# Editing a minibinder against a bacterial DUF4365 protein

The starting design is an 85-residue minibinder that lays one strand along a sheet of its target, a bacterial DUF4365 domain-containing protein.

Starting design: NEDGQVEINVTINLNMSPKESEAEMEAKRKKWAKENRASIEKQVAKKTKLSKKDKKKFIRVAMMLPDSILGYNLKPMIKKSKALQ

Target, possibly one domain of the full protein: MLNGVESAYVTTDSGIDLVTYSPKTAESITIQIKANLKAKPGGGRRQLALHWWVPEDSPADLVALADLSTNRVWLLNMEEISEFAQQHSSGRYHIYMYIDPTVKPSKAKRRVFAYEFEEFLLENRLSTIYFE

The predicted pose of the binder on its target:
């Protein structure tokens, strides 16, 4: 049984991969974009949240999680996707973010609010210097 | 999941060089946009669940992403080591 199964979204991320226009090089970056039109009631608390399902075997270097209603983009690598996904089943990571900060999450010690992911917002992520 | 959530999966391969001048990067952005817009529009058109307005929003995000990341060294974001403290 799939925990991420909902009537509109069982087997679909509704996307198709874009065909690459050039061979991968040392400077090339593959980014998979997954978008929500807006936050919707969902998840175990039935509160407004953004939801994405990312295949665990995604070949992309980075994943861009987008909220089209607010034009926000969070940029994560696959290790971060696996670390911060709240559920992992049926070969997919499920990442959700509650919009309302007053929601009381049922499980402690994991990130579930959009404001807890601000470090991954595109503008914030790019301003940070990381050492390998 | 509930009514009105749509997940769109679009993969974009970008060829970027962080060593280029601003003029070279702008030329690369324009070349990328010219070569990829039609393909992106074609793939988004297949998303029959999306309104014309929402398709335009997605295309805008996809077309703007290279402008945001071109010129940054993204290698640290792609590879991480957690073996060292």
């Amino acid at each position: 049984m799939l925990n991420g199964v909902e009537s509109a979204y069982v087997t679909t991320d509704s996307g198709i991969d874009l065909v690459t226009y050039s061979p991968k090089t040392a400077e090339s970056i593959t980014i998979q974009i997954k978008a929500n039109l807006k936050a919707k009631p969902g998840g175990g608390r039935r509160q407004l949240a953004l939801h994405w399902w990312v295949p665990e075997d995604s070949p992309a270097d980075l994943v861009a999680l987008a909220d089209l209603s607010t034009n926000r983009v969070w940029l994560l690598n696959m290790e971060e996707i696996s670390e911060f996904a709240q559920q992992h089943s049926s070969g997919r990571y499920h990442i959700y973010m509650y919009i309302d900060p007053t929601v009381k999450p049922s499980k402690a010690k994991r990130r579930v609010f959009a404001y807890e992911f601000e470090e991954f917002l595109l503008e914030n992520r790019l301003s940070t210097i990381y050492f390998e | 999941n509930e009514d009105g959530q749509v997940e769109i999966n679009v993969t974009i391969n970008l060829n970027m060089s962080p060593k280029e001048s601003e003029a070279e990067m702008e030329a690369k952005r324009k070349k990328w946009a010219k070569e990829n817009r039609a393909s992106i529009e074609k793939q988004v058109a297949k998303k029959t669940k999306l309104s014309k307005k929402d398709k335009k929003k997605f295309i805008r995000v996809a077309m703007m992403l290279p402008d945001s990341i071109l010129g940054y060294n993204l290698k640290p974001m792609i590879k991480k080591s957690k073996a060292l403290q």

Binder I8, V10, I12 and L14 form backbone hydrogen bonds with target A35, I33, I31 and I29, respectively. The binder's three helices also make contact, with the second setting F58, V61 and L65 against a nonpolar surface formed by target I31, I33, A35, L68 and L122.

All structures and binding outcomes here are computed, and none has been checked by experiment. Each variant is compared with the template, the best design so far, and every edit is to the binder.

## N15M

Problem: What happens when N15, in the loop after the binder's strand, becomes methionine?

Solution: Predicted binding is essentially unchanged. Asparagine's hydrogen bond to target S22 disappears, and in the shifted pose methionine only grazes target E27 and S28. That bond appears dispensable, and the template stays.

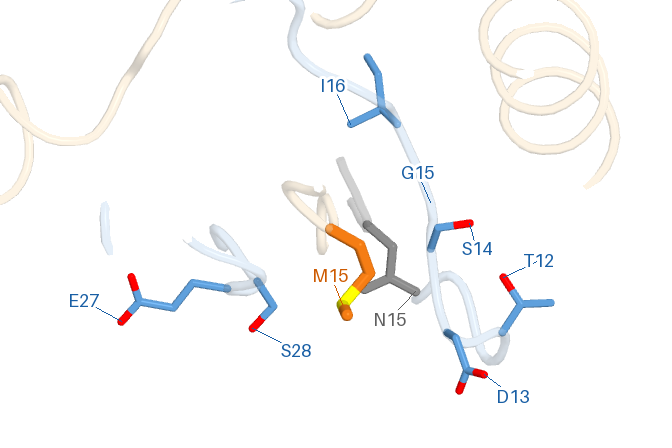
N15M near target E27 and S28, with the old binder laid onto the new pose, the old side chain gray, the new one orange and target residues blue. In every panel, a dashed line is a polar contact in that particular model; the description keeps to bonds found in a majority of the models.

## Y72F

Problem: How does removing the hydroxyl from binder loop residue Y72 affect the design?

Solution: Predicted binding is greatly improved, and Y72F enters the template. Tyrosine rests against target L126, while the less polar phenylalanine reaches both L126 and Y130. The pose also moves, bringing binder I8, L14 and K57 against target L37, I31 and L68, so the benefit need not be local.

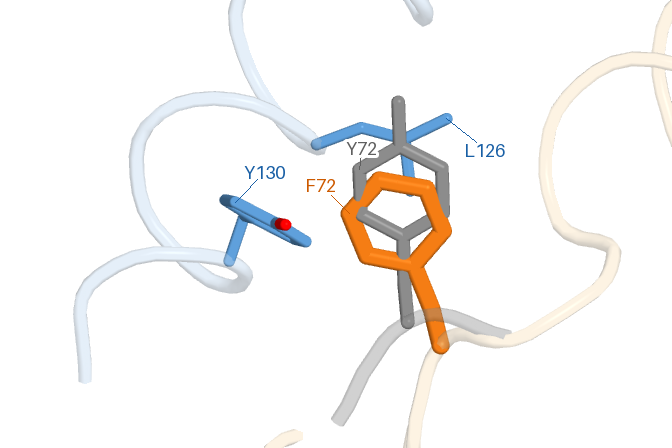
Y72F beside target L126 and Y130.

## F58L

Problem: What follows from replacing F58, in the binder's second helix, with leucine?

Solution: A large predicted gain follows, and the template becomes F58L/Y72F. Phenylalanine contacts target I33, A35 and L68, whereas leucine keeps only L68. Meanwhile the strand pairing slides by two residues, with binder V6 replacing I8 opposite target A35, and binder Q5 hydrogen-bonds to the backbone of target W53. The smaller side chain may permit this new alignment.

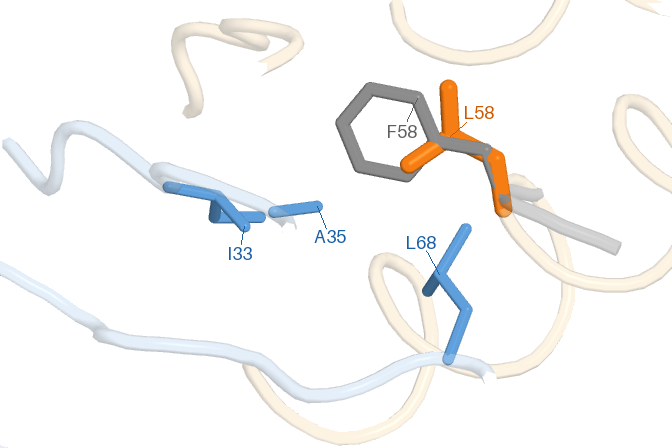
F58L with target I33, A35 and L68.

## D3N

Problem: Does it matter if D3, in the binder's opening loop, becomes neutral asparagine?

Solution: Predicted binding stays about the same, and the edit is dropped. Both residues merely brush target K40, which suggests that the negative charge contributes little.

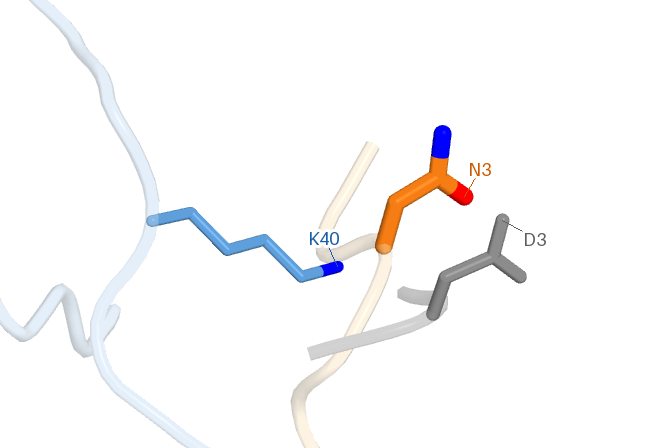
D3N near target K40.

## K80L

Problem: How does leucine fare in place of K80, in the binder's third helix?

Solution: Predicted binding is sharply reduced, so lysine stays. It lightly touches target L18, while leucine finds no lasting partner. So slight a contact hardly explains the result, but the altered pose also separates binder L58, V61 and M64 from target L68, N71 and V73, respectively.

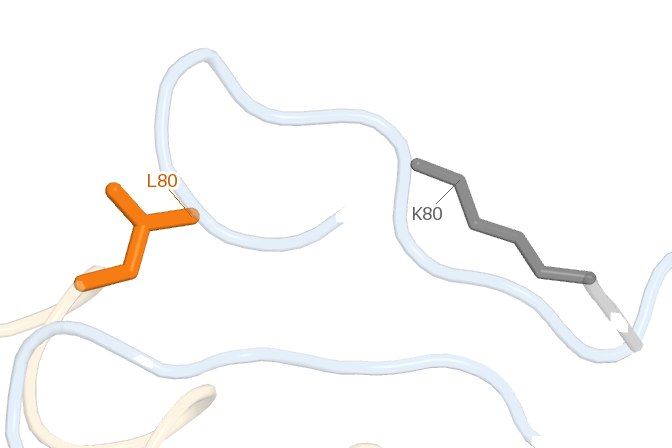
K80L with the old binder laid onto the new pose and no target residue near enough to draw.

## F72A

Problem: What if binder loop residue F72 is trimmed to alanine?

Solution: There is no clear change in predicted binding, and the template keeps F72. The ring's packing against target L126 and Y130 dwindles to a faint touch on Y130. Despite the earlier predicted gain from Y72F, this template does not seem to need the ring.

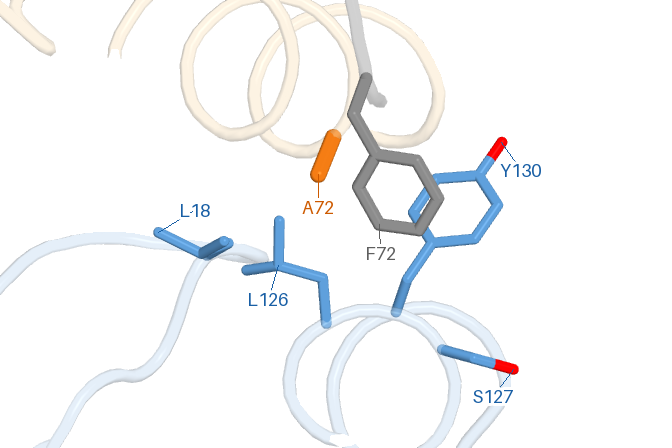
F72A with target L126, S127 and Y130.

## L50R

Problem: What does arginine do at L50, in the loop before the binder's second helix?

Solution: It brings a large predicted loss and is discarded. Both side chains lie against target L37, but a charged arginine is plausibly a poorer partner for that nonpolar residue. Binder V61 also loses its contact with target N71.

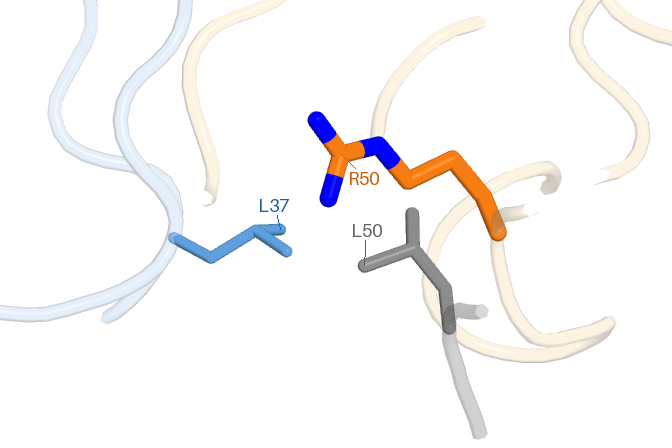
L50R beside target L37.

## S68A

Problem: How does the design respond when S68, in the binder's second helix, becomes alanine?

Solution: Predicted binding falls steeply, and serine is retained. Alanine lacks the hydroxyl but meets target L122 as serine does. Although the pose shifts, the contacts do not explain the loss.

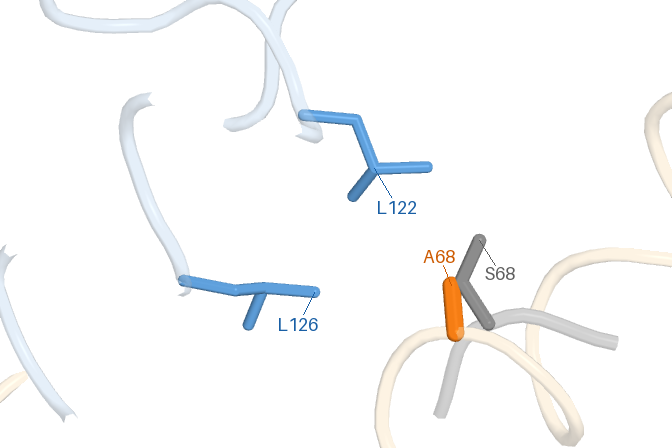
S68A with target L122 and L126.

## A62L

Problem: What comes of enlarging A62, in the same helix, to leucine?

Solution: The variant shows a large predicted loss, leaving the template as it is. Alanine just reaches target I33, while leucine settles against target L18. The extra bulk may displace the binder, since its Q5 and L14 lose hydrogen bonds to the backbones of target W53 and E27.

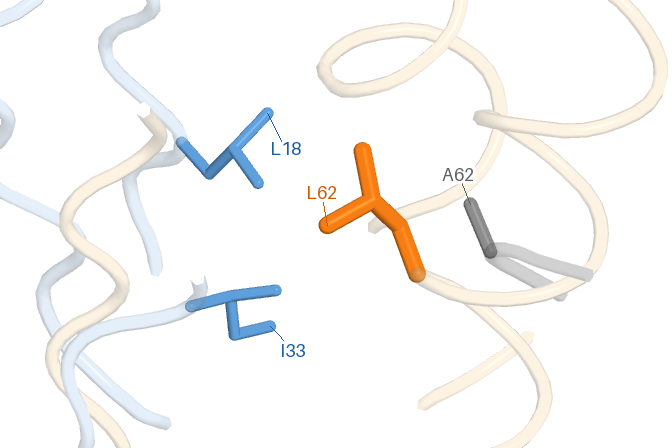
A62L with target L18 and I33.

## V6L

Problem: What is the effect of lengthening binder strand residue V6 to leucine?

Solution: Predicted binding is about level, and valine stays. Leucine preserves the backbone hydrogen bond with target A35 and adds packing against target L37. The backbone pairing, which either residue can supply, may be what counts here.

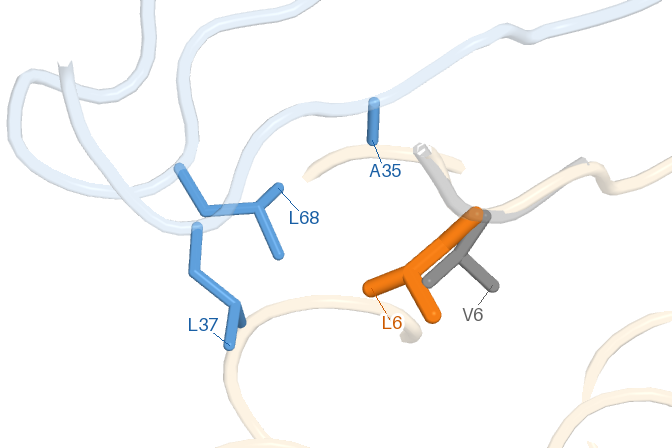
V6L with target A35, L37 and L68.

## T11I

Problem: How does isoleucine compare with T11 in the binder's strand?

Solution: Predicted binding is much reduced, so threonine remains. Both branched side chains contact target T30, but binder Q5, V61 and M64 lose their packing against target K34, N71 and V73. Exchanging a hydroxyl for a larger nonpolar group may unsettle the wider fit.

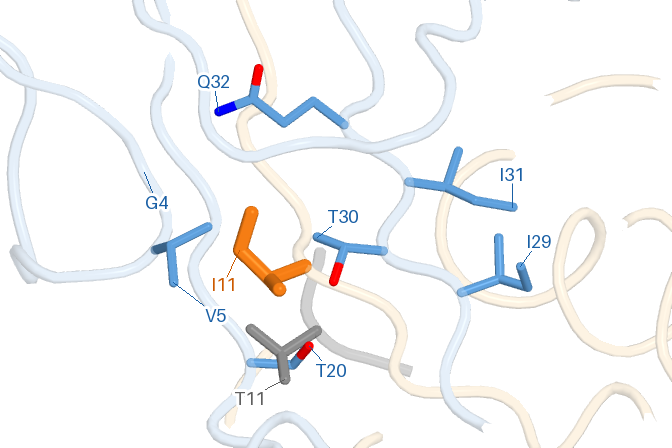
T11I among target T20, I29, T30, I31 and Q32.

## M64L

Problem: What happens when leucine replaces M64 in the binder's second helix?

Solution: The result is a large predicted loss, and the edit is set aside. Methionine spans target V73 and L122, whereas leucine holds no consistent contact. Binder V61 also leaves target L68 and N71. Both side chains are nonpolar, so methionine's reach and flexibility probably matter.

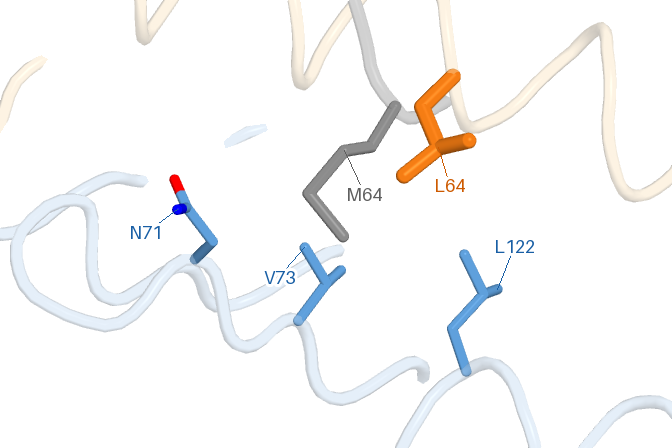
M64L with target N71, V73 and L122.

## F72Y

Problem: With F58L in place, what does restoring tyrosine at binder loop position 72 do?

Solution: It leaves predicted binding roughly unchanged, and F72 stays. Tyrosine keeps the contact with target L126 and trades Y130 for S127. The earlier preference for phenylalanine seems to depend on context, perhaps on the pose before F58L.

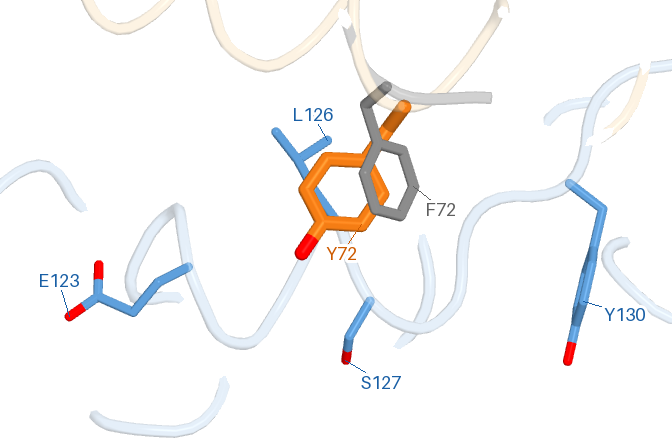
F72Y with target E123, L126, S127 and Y130.

## P76R

Problem: How does the design fare with arginine replacing P76 in the binder's third helix?

Solution: Neither a clear predicted gain nor a loss emerges, so the template stands. Proline has no persistent target contact, while arginine reaches target E132. Their charges are complementary, but the contact brings no evident benefit.

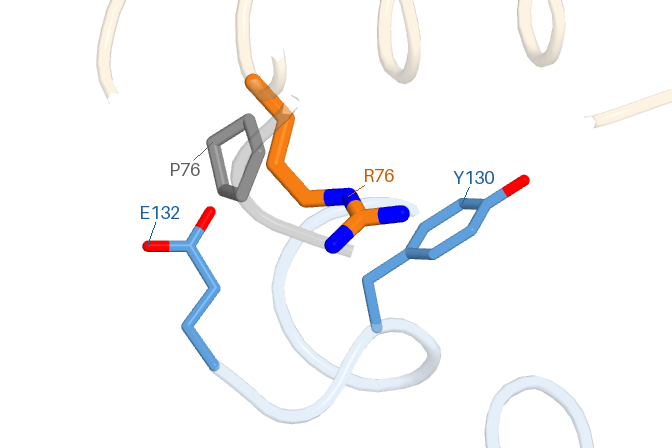
P76R near target Y130 and E132.

## D54K

Problem: What if lysine reverses the charge of D54, in the binder's second helix?

Solution: Predicted binding drops heavily, and aspartate is kept. Packing against target L37 gives way to a hydrogen bond with its backbone, while binder V61 parts from target L68 and N71. The new bond may come at the expense of the helix's fit.

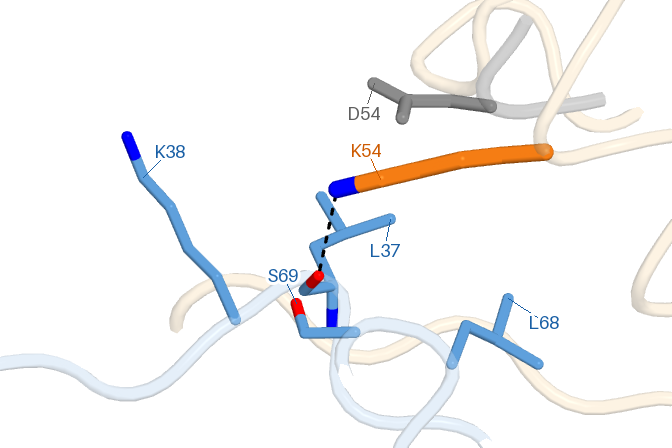
D54K with target L37, K38, L68 and S69.

## I8T

Problem: What does threonine do in place of binder strand residue I8?

Solution: It gives a large predicted loss and is not adopted. Isoleucine both pairs with the backbone of target I33 and packs against it. A smaller, polar side chain may suit that spot poorly, but the variant cannot be placed reliably, so its contacts are unknown.

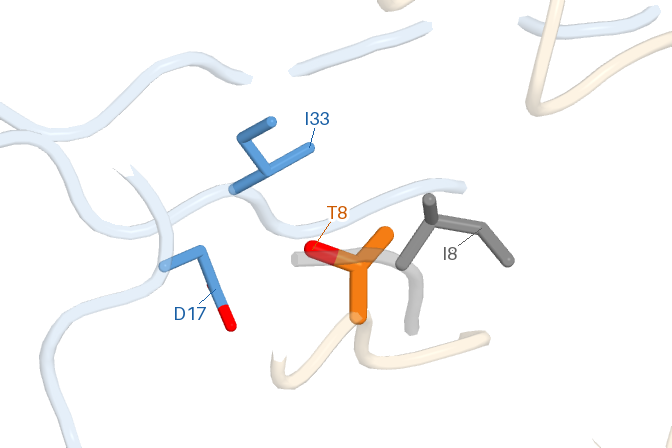
I8T with target D17 and I33.

## G4K

Problem: What follows when G4, in the binder's opening loop, becomes lysine?

Solution: Predicted binding is much the same, and glycine remains. It only skims target A35, N36 and K40, and lysine makes no stable contact, consistent with a peripheral position.

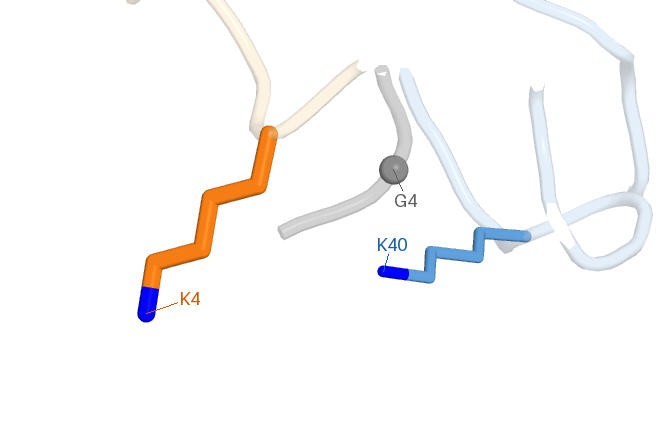
G4K near target K40.

## The final design: F58L/Y72F

The best design overall is F58L/Y72F, with a confidently modelled interface and predicted binding greatly improved over the start.

Final design: NEDGQVEINVTINLNMSPKESEAEMEAKRKKWAKENRASIEKQVAKKTKLSKKDKKKLIRVAMMLPDSILGFNLKPMIKKSKALQ

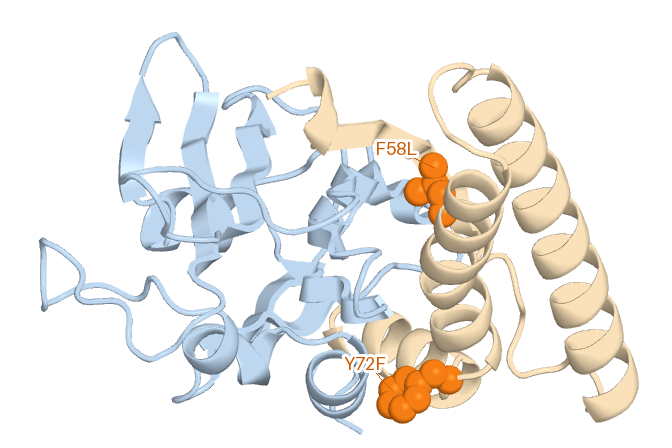
The whole final complex, with the target pale blue, the binder pale orange and the side chains changed by F58L/Y72F as orange spheres.

## What this target wants from a binder

The predictions favor backbone pairing of binder V6, I8, V10, I12 and L14 with target A35, I33, I31, I29 and E27. Nonpolar I8 and V10 cover target I33, while binder E7 forms a salt bridge with target K34 and binder N9 hydrogen-bonds to target Q32.

Alongside, they favor a closely fitted, mostly nonpolar helix face: leucine rather than phenylalanine at binder position 58, V61 against target L68, a long, flexible M64 across target V73 and L122, and L65 against target I31, I33 and L122. Small A62 and nonpolar L50 are preferred to the alternatives tried, as are T11, D54, S68 and K80, for less clear reasons. Binder positions 3, 4, 6, 72 and 76 tolerate the edits tried on the final template.

The predictions argue against threonine at binder position 8, added bulk at 11 or 62, positive charge at 50 or 54, and shorter reach at 64. Several such edits add a contact while disturbing others, so a new contact alone is a poor guide to predicted binding.